Biochemist: The target is a resolvase/invertase-type recombinase catalytic domain-containing protein from Bacillota.

Target sequence: MQKLKMAAYCRVSTDQEEQLLSYENQVNYYTNYISENPLYEYAGTYADEGISGTNTKKRDEFNRMIADCRAGKIDMIITKSISRFARNTLDCLNYVRELKDLGIGIIFEKENINNLRAKGEVLLTILSSLAQDESRSIS

Starting minibinder: NPEVEYQVRLVLKNADRLLKFIKRNPELLEQLIYITFSLIIQTDDPEYAKRLEEFLKELEKIKEKQNQ

Structural biologist: Every structure and outcome here is computed, and none has been confirmed by experiment.

Biochemist: The first step is L56->M, in the binder's third helix. What does the leucine touch?

Structural biologist: That is unknown, because the starting design cannot be placed reliably on the target. Predicted binding is essentially unchanged. Swapping one hydrophobic side chain for another leaves the placement uncertain, and we keep the start.

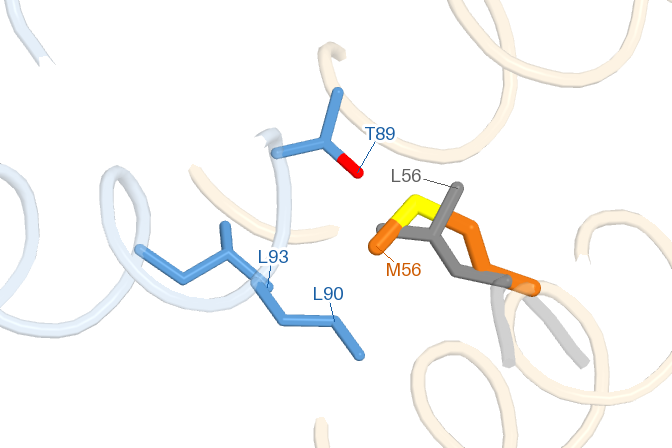
L56->M near target T89, L90 and L93, with the old side chain gray, the new one orange and target residues blue. Only one of the repeated predictions is pictured each time, with dashes for its possible hydrogen bonds; the description keeps to bonds found in a majority of the models.

Biochemist: What if L56->M comes with L18->K and F21->I in the first helix?

Structural biologist: None of the original residues has known contacts. The combination is a poorer predicted binder, still without a settled position. Since L56->M alone is neutral, suspicion falls on the loss of hydrophobic bulk from the first helix, though neither mutation there can be singled out.

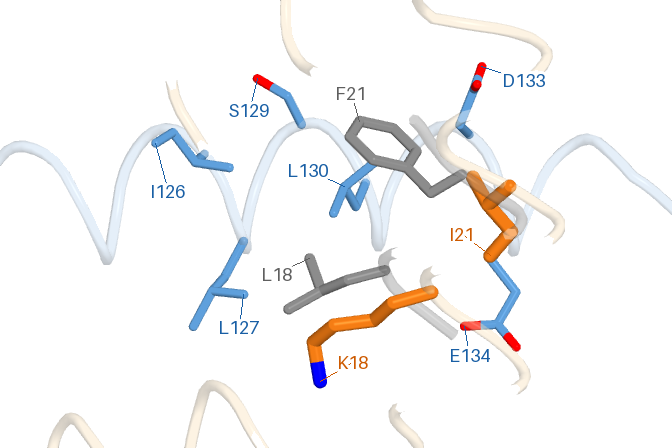
F21->I and L18->K, with target I126, L127, L130 and D133.

Biochemist: And F21->T by itself?

Structural biologist: With the phenylalanine's partners still unknown, this gives a predicted loss. No reliable arrangement emerges to explain it, but threonine may offer too little nonpolar surface in place of the ring.

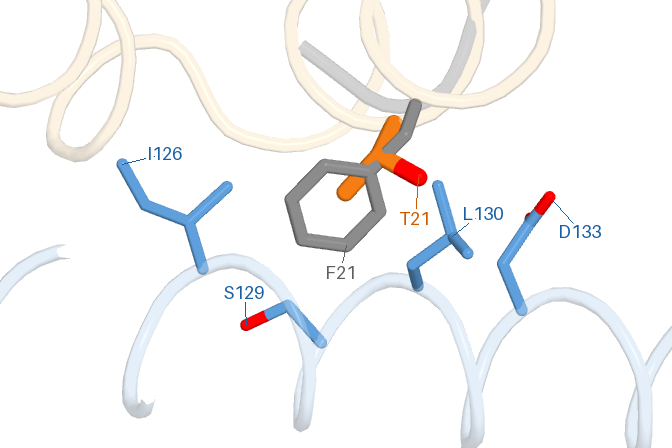
F21->T, with target I126, S129, L130 and D133.

Biochemist: How about E60->I, in the third helix?

Structural biologist: The glutamate has no assignable partner, and replacing it makes no real predicted difference. The isoleucine does rest against target L90, a natural hydrophobic pairing, but that is apparently not enough. The start remains the best design so far.

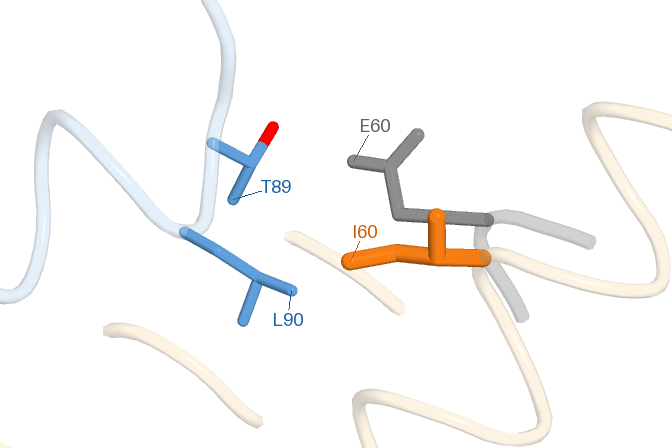
E60->I, with target T89 and L90.

Biochemist: One turn back along that helix is K57->M.

Structural biologist: The lysine's contacts are likewise unknown. Predicted binding stays level. Removing the charge while keeping a long side chain leaves the binder's position unresolved, so this is not kept.

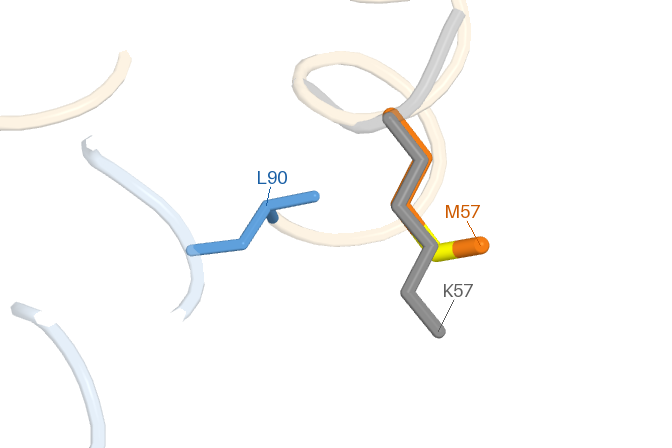
K57->M, with target L90.

Biochemist: What does A49->D do, earlier in the same helix?

Structural biologist: It replaces an alanine with no established contacts, and the result is a better predicted binder. D49 forms a salt bridge with target R97. That charge pair, which a methyl group cannot make, plausibly helps fix the binder in place. This becomes the best design so far.

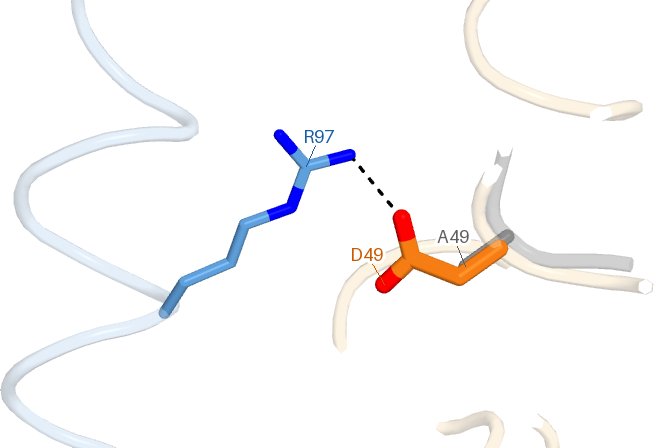
A49->D, with target R97.

Biochemist: With D49 carried forward, what about K57->R?

Structural biologist: In this design the lysine lies against target L90. The mutation brings neither a predicted gain nor a loss. Arginine touches the same leucine, probably because both side chains have a long nonpolar stem. K57 stays.

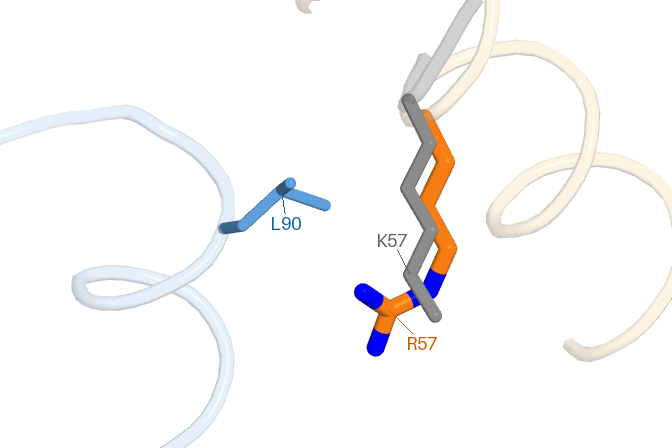
K57->R, with target L90.

Biochemist: Next is F37->W, in the second helix.

Structural biologist: F37 nestles among target I82, T89, C92, L93, F108 and I113. Tryptophan makes a poorer predicted binder, with no dependable placement. I infer that this mostly hydrophobic pocket fits a single ring and has little room for two.

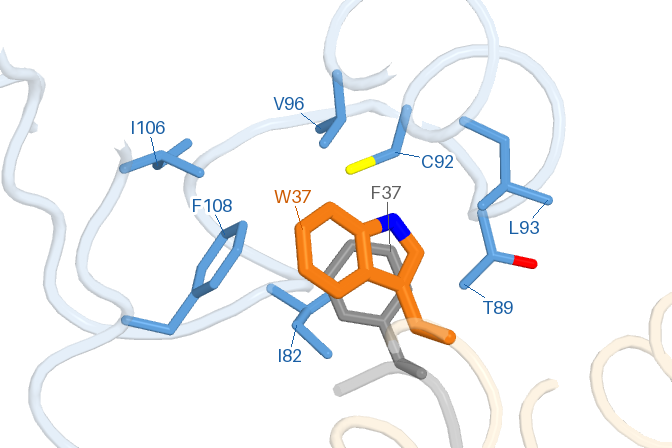
F37->W, with target I82, T89, C92, L93 and F108.

Biochemist: Then Y34->K and I41->Y in the second helix, together with E53->Y in the third?

Structural biologist: Y34 touches target I82, T89 and E111. I41 contacts V96 and N115, with a backbone hydrogen bond to K100, while E53 lies on L93 and pairs with R97. Overall, the prediction hardly moves. K34 finds no lasting partner, Y41 meets V96 and I113 and hydrogen-bonds to the I106 backbone, and Y53 rests on L93 and R97 without the salt bridge. Elsewhere, binder V4, Q7 and S38 gain contacts and Q42 loses some. These changes may cancel, and none of the mutations is kept.

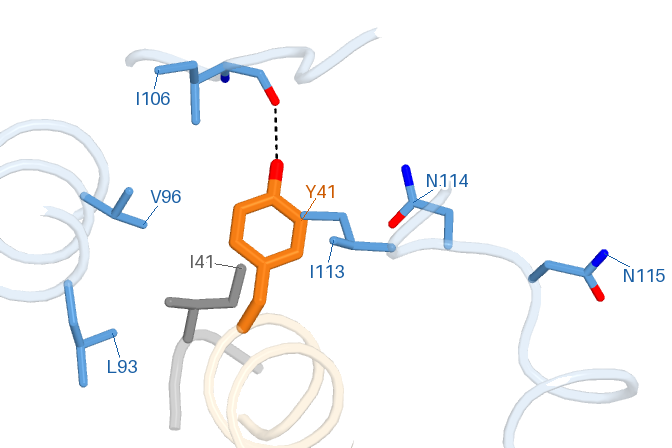
I41->Y, with target L93, V96, I106 and I113.

Biochemist: What happens with L32->K, also in the second helix?

Structural biologist: The leucine sits against target I126. The predicted loss is large, and the binder no longer has a clear position. A charge probably suits that hydrophobic neighbor badly, and it might also disturb the packing of the binder's own helices.

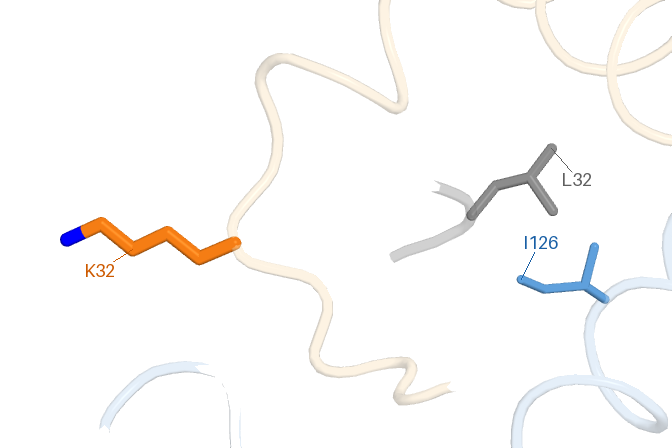
L32->K laid onto the earlier design's pose, with target I126.

Biochemist: And I40->K, two turns along?

Structural biologist: I40 leans on target L93. This variant is a poorer predicted binder whose placement becomes uncertain. Lysine likely spoils a nonpolar contact and brings positive charge near target R97.

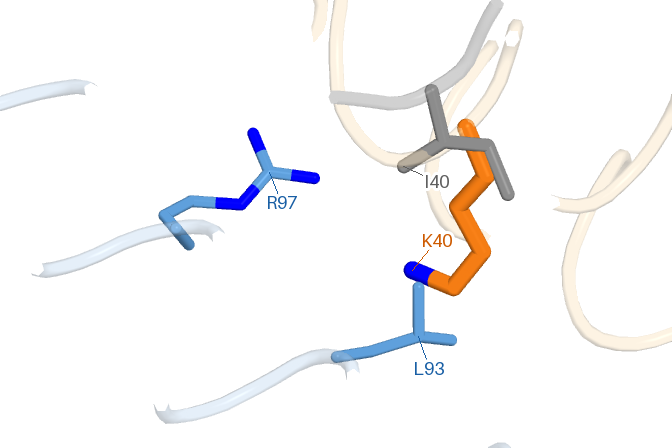
I40->K, with target L93 and R97.

Biochemist: Back at position 49, what about D49->H?

Structural biologist: The aspartate holds the salt bridge to target R97. Histidine brings a predicted loss, and the arrangement becomes unreliable. Both alanine and histidine fare worse than aspartate here, which suggests that the negative charge matters.

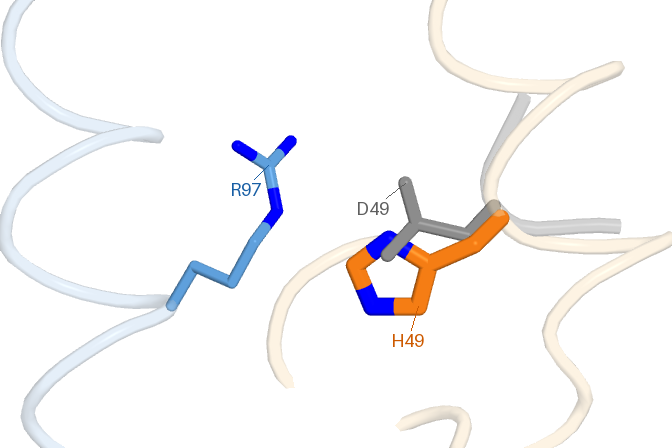
D49->H, with target R97.

Biochemist: Q42->N shortens a side chain at the end of the second helix. What follows?

Structural biologist: Q42 touches target N115 and A118 and hydrogen-bonds to the A118 backbone. The mutation yields a large predicted gain. N42 rests on target L116 instead. Binder V4 also reaches L116, Q7 hydrogen-bonds to its backbone, and F21 meets I126, while I41 leaves N115 and D44 loses a salt bridge with K100. The shorter amide may let the first helix settle closer to the target. With D49 and N42, this is now the best design so far.

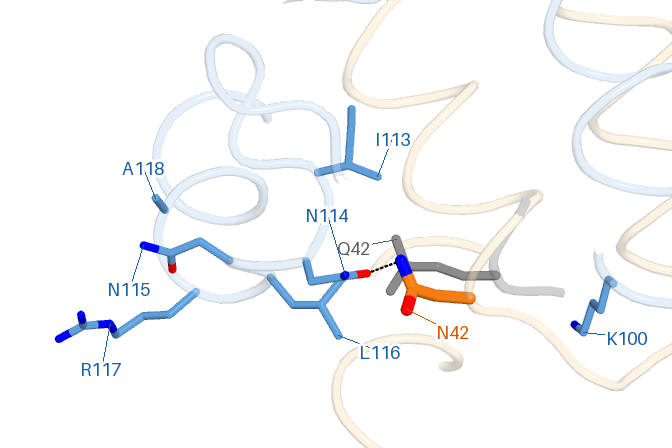
Q42->N, with target N115, L116 and A118.

Biochemist: How does F37->W fare in that background?

Structural biologist: Here F37 is surrounded by target I82, T89, C92, L93 and I113. The variant is a far poorer predicted binder and cannot be placed with confidence. Seeing this in two backgrounds strengthens the inference that tryptophan is too bulky.

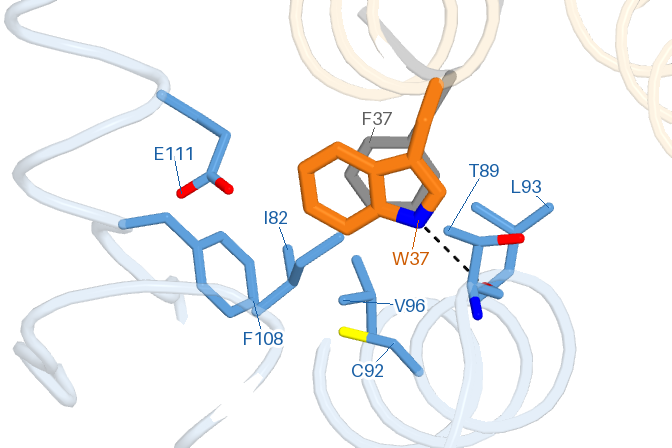
F37->W, with target I82, T89, C92 and L93.

Biochemist: What about N14->L, in the first helix?

Structural biologist: The asparagine touches target L127. A large predicted loss follows, along with an unresolved position. Leucine beside leucine would seem favorable, so the contacts do not explain this.

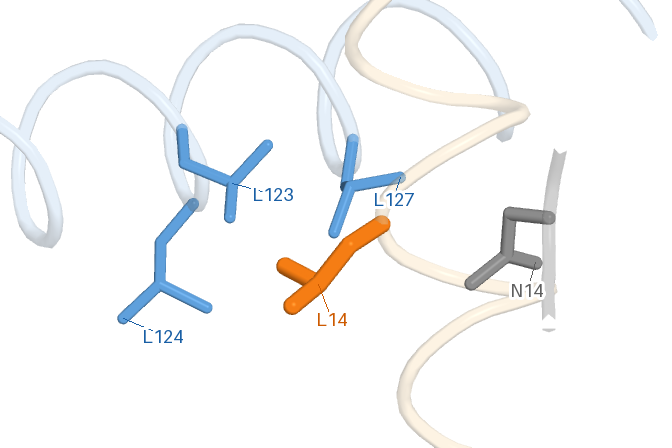
N14->L laid onto the earlier design's pose, with target L123, L124 and L127.

Biochemist: Suppose N1->R, Q31->L and L56->F come together.

Structural biologist: N1, at the binder's tip, only grazes target L116. Q31 in the second helix touches V122, and L56 covers T89 and L90. The trio is a much poorer predicted binder. R1 has no stable partner, L31 adds I126 and F56 adds L93, but binder I33 and Y34 lose T89, and I35 loses K119. The new side chains may shift the second helix, though no single mutation can be blamed.

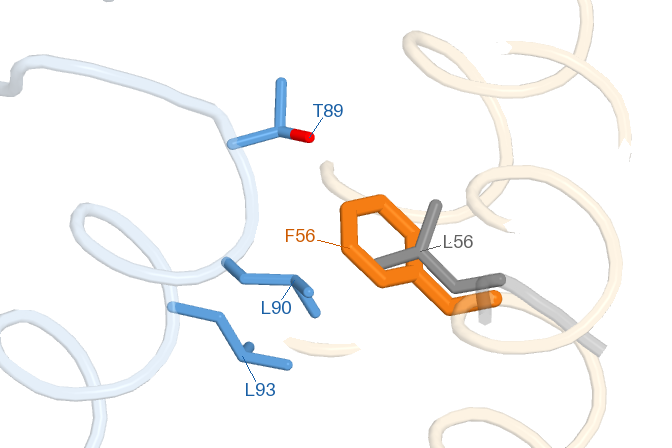
L56->F, with target T89, L90 and L93.

Biochemist: And D44->V, in the loop after the second helix?

Structural biologist: D44 now only brushes target K100. Valine causes a large predicted loss and leaves the placement in doubt. So faint a contact hardly accounts for that. Perhaps the loop needs a polar or acidic residue to keep its shape.

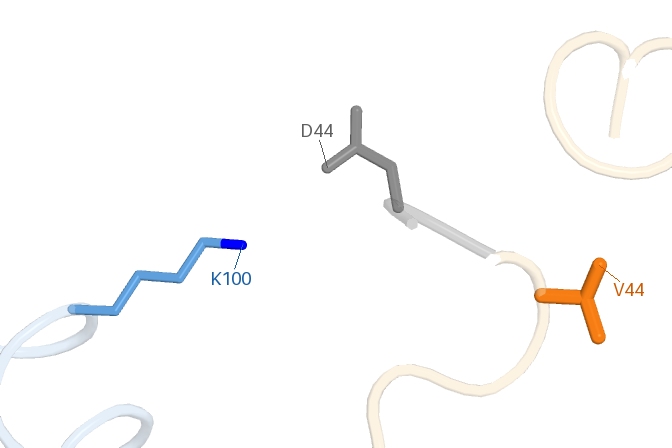
D44->V laid onto the earlier design's pose, with target K100.

Biochemist: What about Q7->N and L10->R in the first helix, along with D44->E?

Structural biologist: Q7 hydrogen-bonds to the backbone of target L116 and touches G120 and L123. L10 lies on L123 and L127, and D44 is just within reach of K100. Together the mutations give a predicted gain, and all are kept. N7 retains only L123, R10 only L127, E44 has no steady partner, and binder F21 loses I126. These thinner contacts do not explain the gain, and no mutation can take the credit alone. Glutamate does preserve the loop's negative charge.

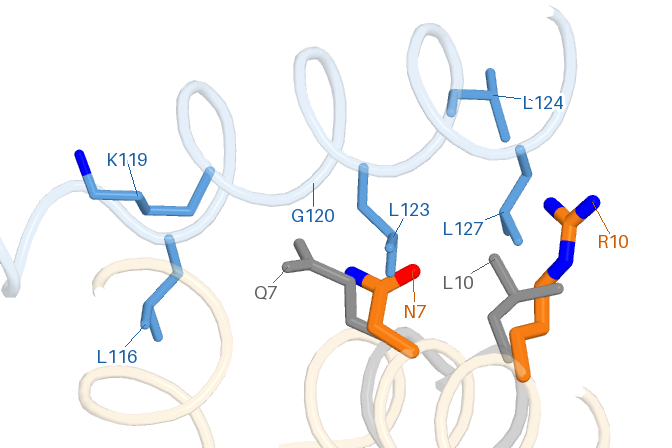
Q7->N and L10->R, with target L116, G120, L123 and L127.

Biochemist: Which design is best overall?

Structural biologist: That one, carrying Q7->N, L10->R, Q42->N, D44->E and A49->D. It is a far better predicted binder than the start, with a confidently modelled interface.

Final sequence: NPEVEYNVRRVLKNADRLLKFIKRNPELLEQLIYITFSLIINTEDPEYDKRLEEFLKELEKIKEKQNQ

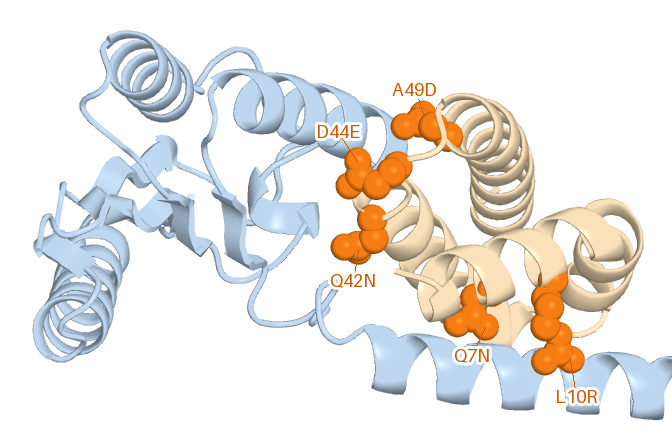
The whole final complex, with the target pale blue, the binder pale orange and the side chains that differ from the start as orange spheres.

Biochemist: So what does this target want from a binder?

Structural biologist: The predictions favor a hydrophobic center with charge pairs at its edges. The binder's second helix places F37 among target I82, T89, C92, L93 and I113, flanked by nonpolar I40 on L93 and I41 on V96. The short amide of N42 suits the spot beside target L116.

The first helix follows target L123, L127 and L130 using binder N7, R10, V11, N14, L18 and F21, while R17 and R24 pair with target E134 and D133. The third helix covers target T89 and L90 with L56, K57 and E60, and offers acidic D49 and E53 to target R97. The evidence for an acid is strongest at 49, whereas 57 accepts either lysine or arginine.

The predictions argue against tryptophan at binder position 37, lysine at 32 or 40, threonine at 21 and histidine at 49. They also discourage adding hydrophobic residues indiscriminately: position 14 does better with asparagine than leucine, and position 44 with an acid than valine.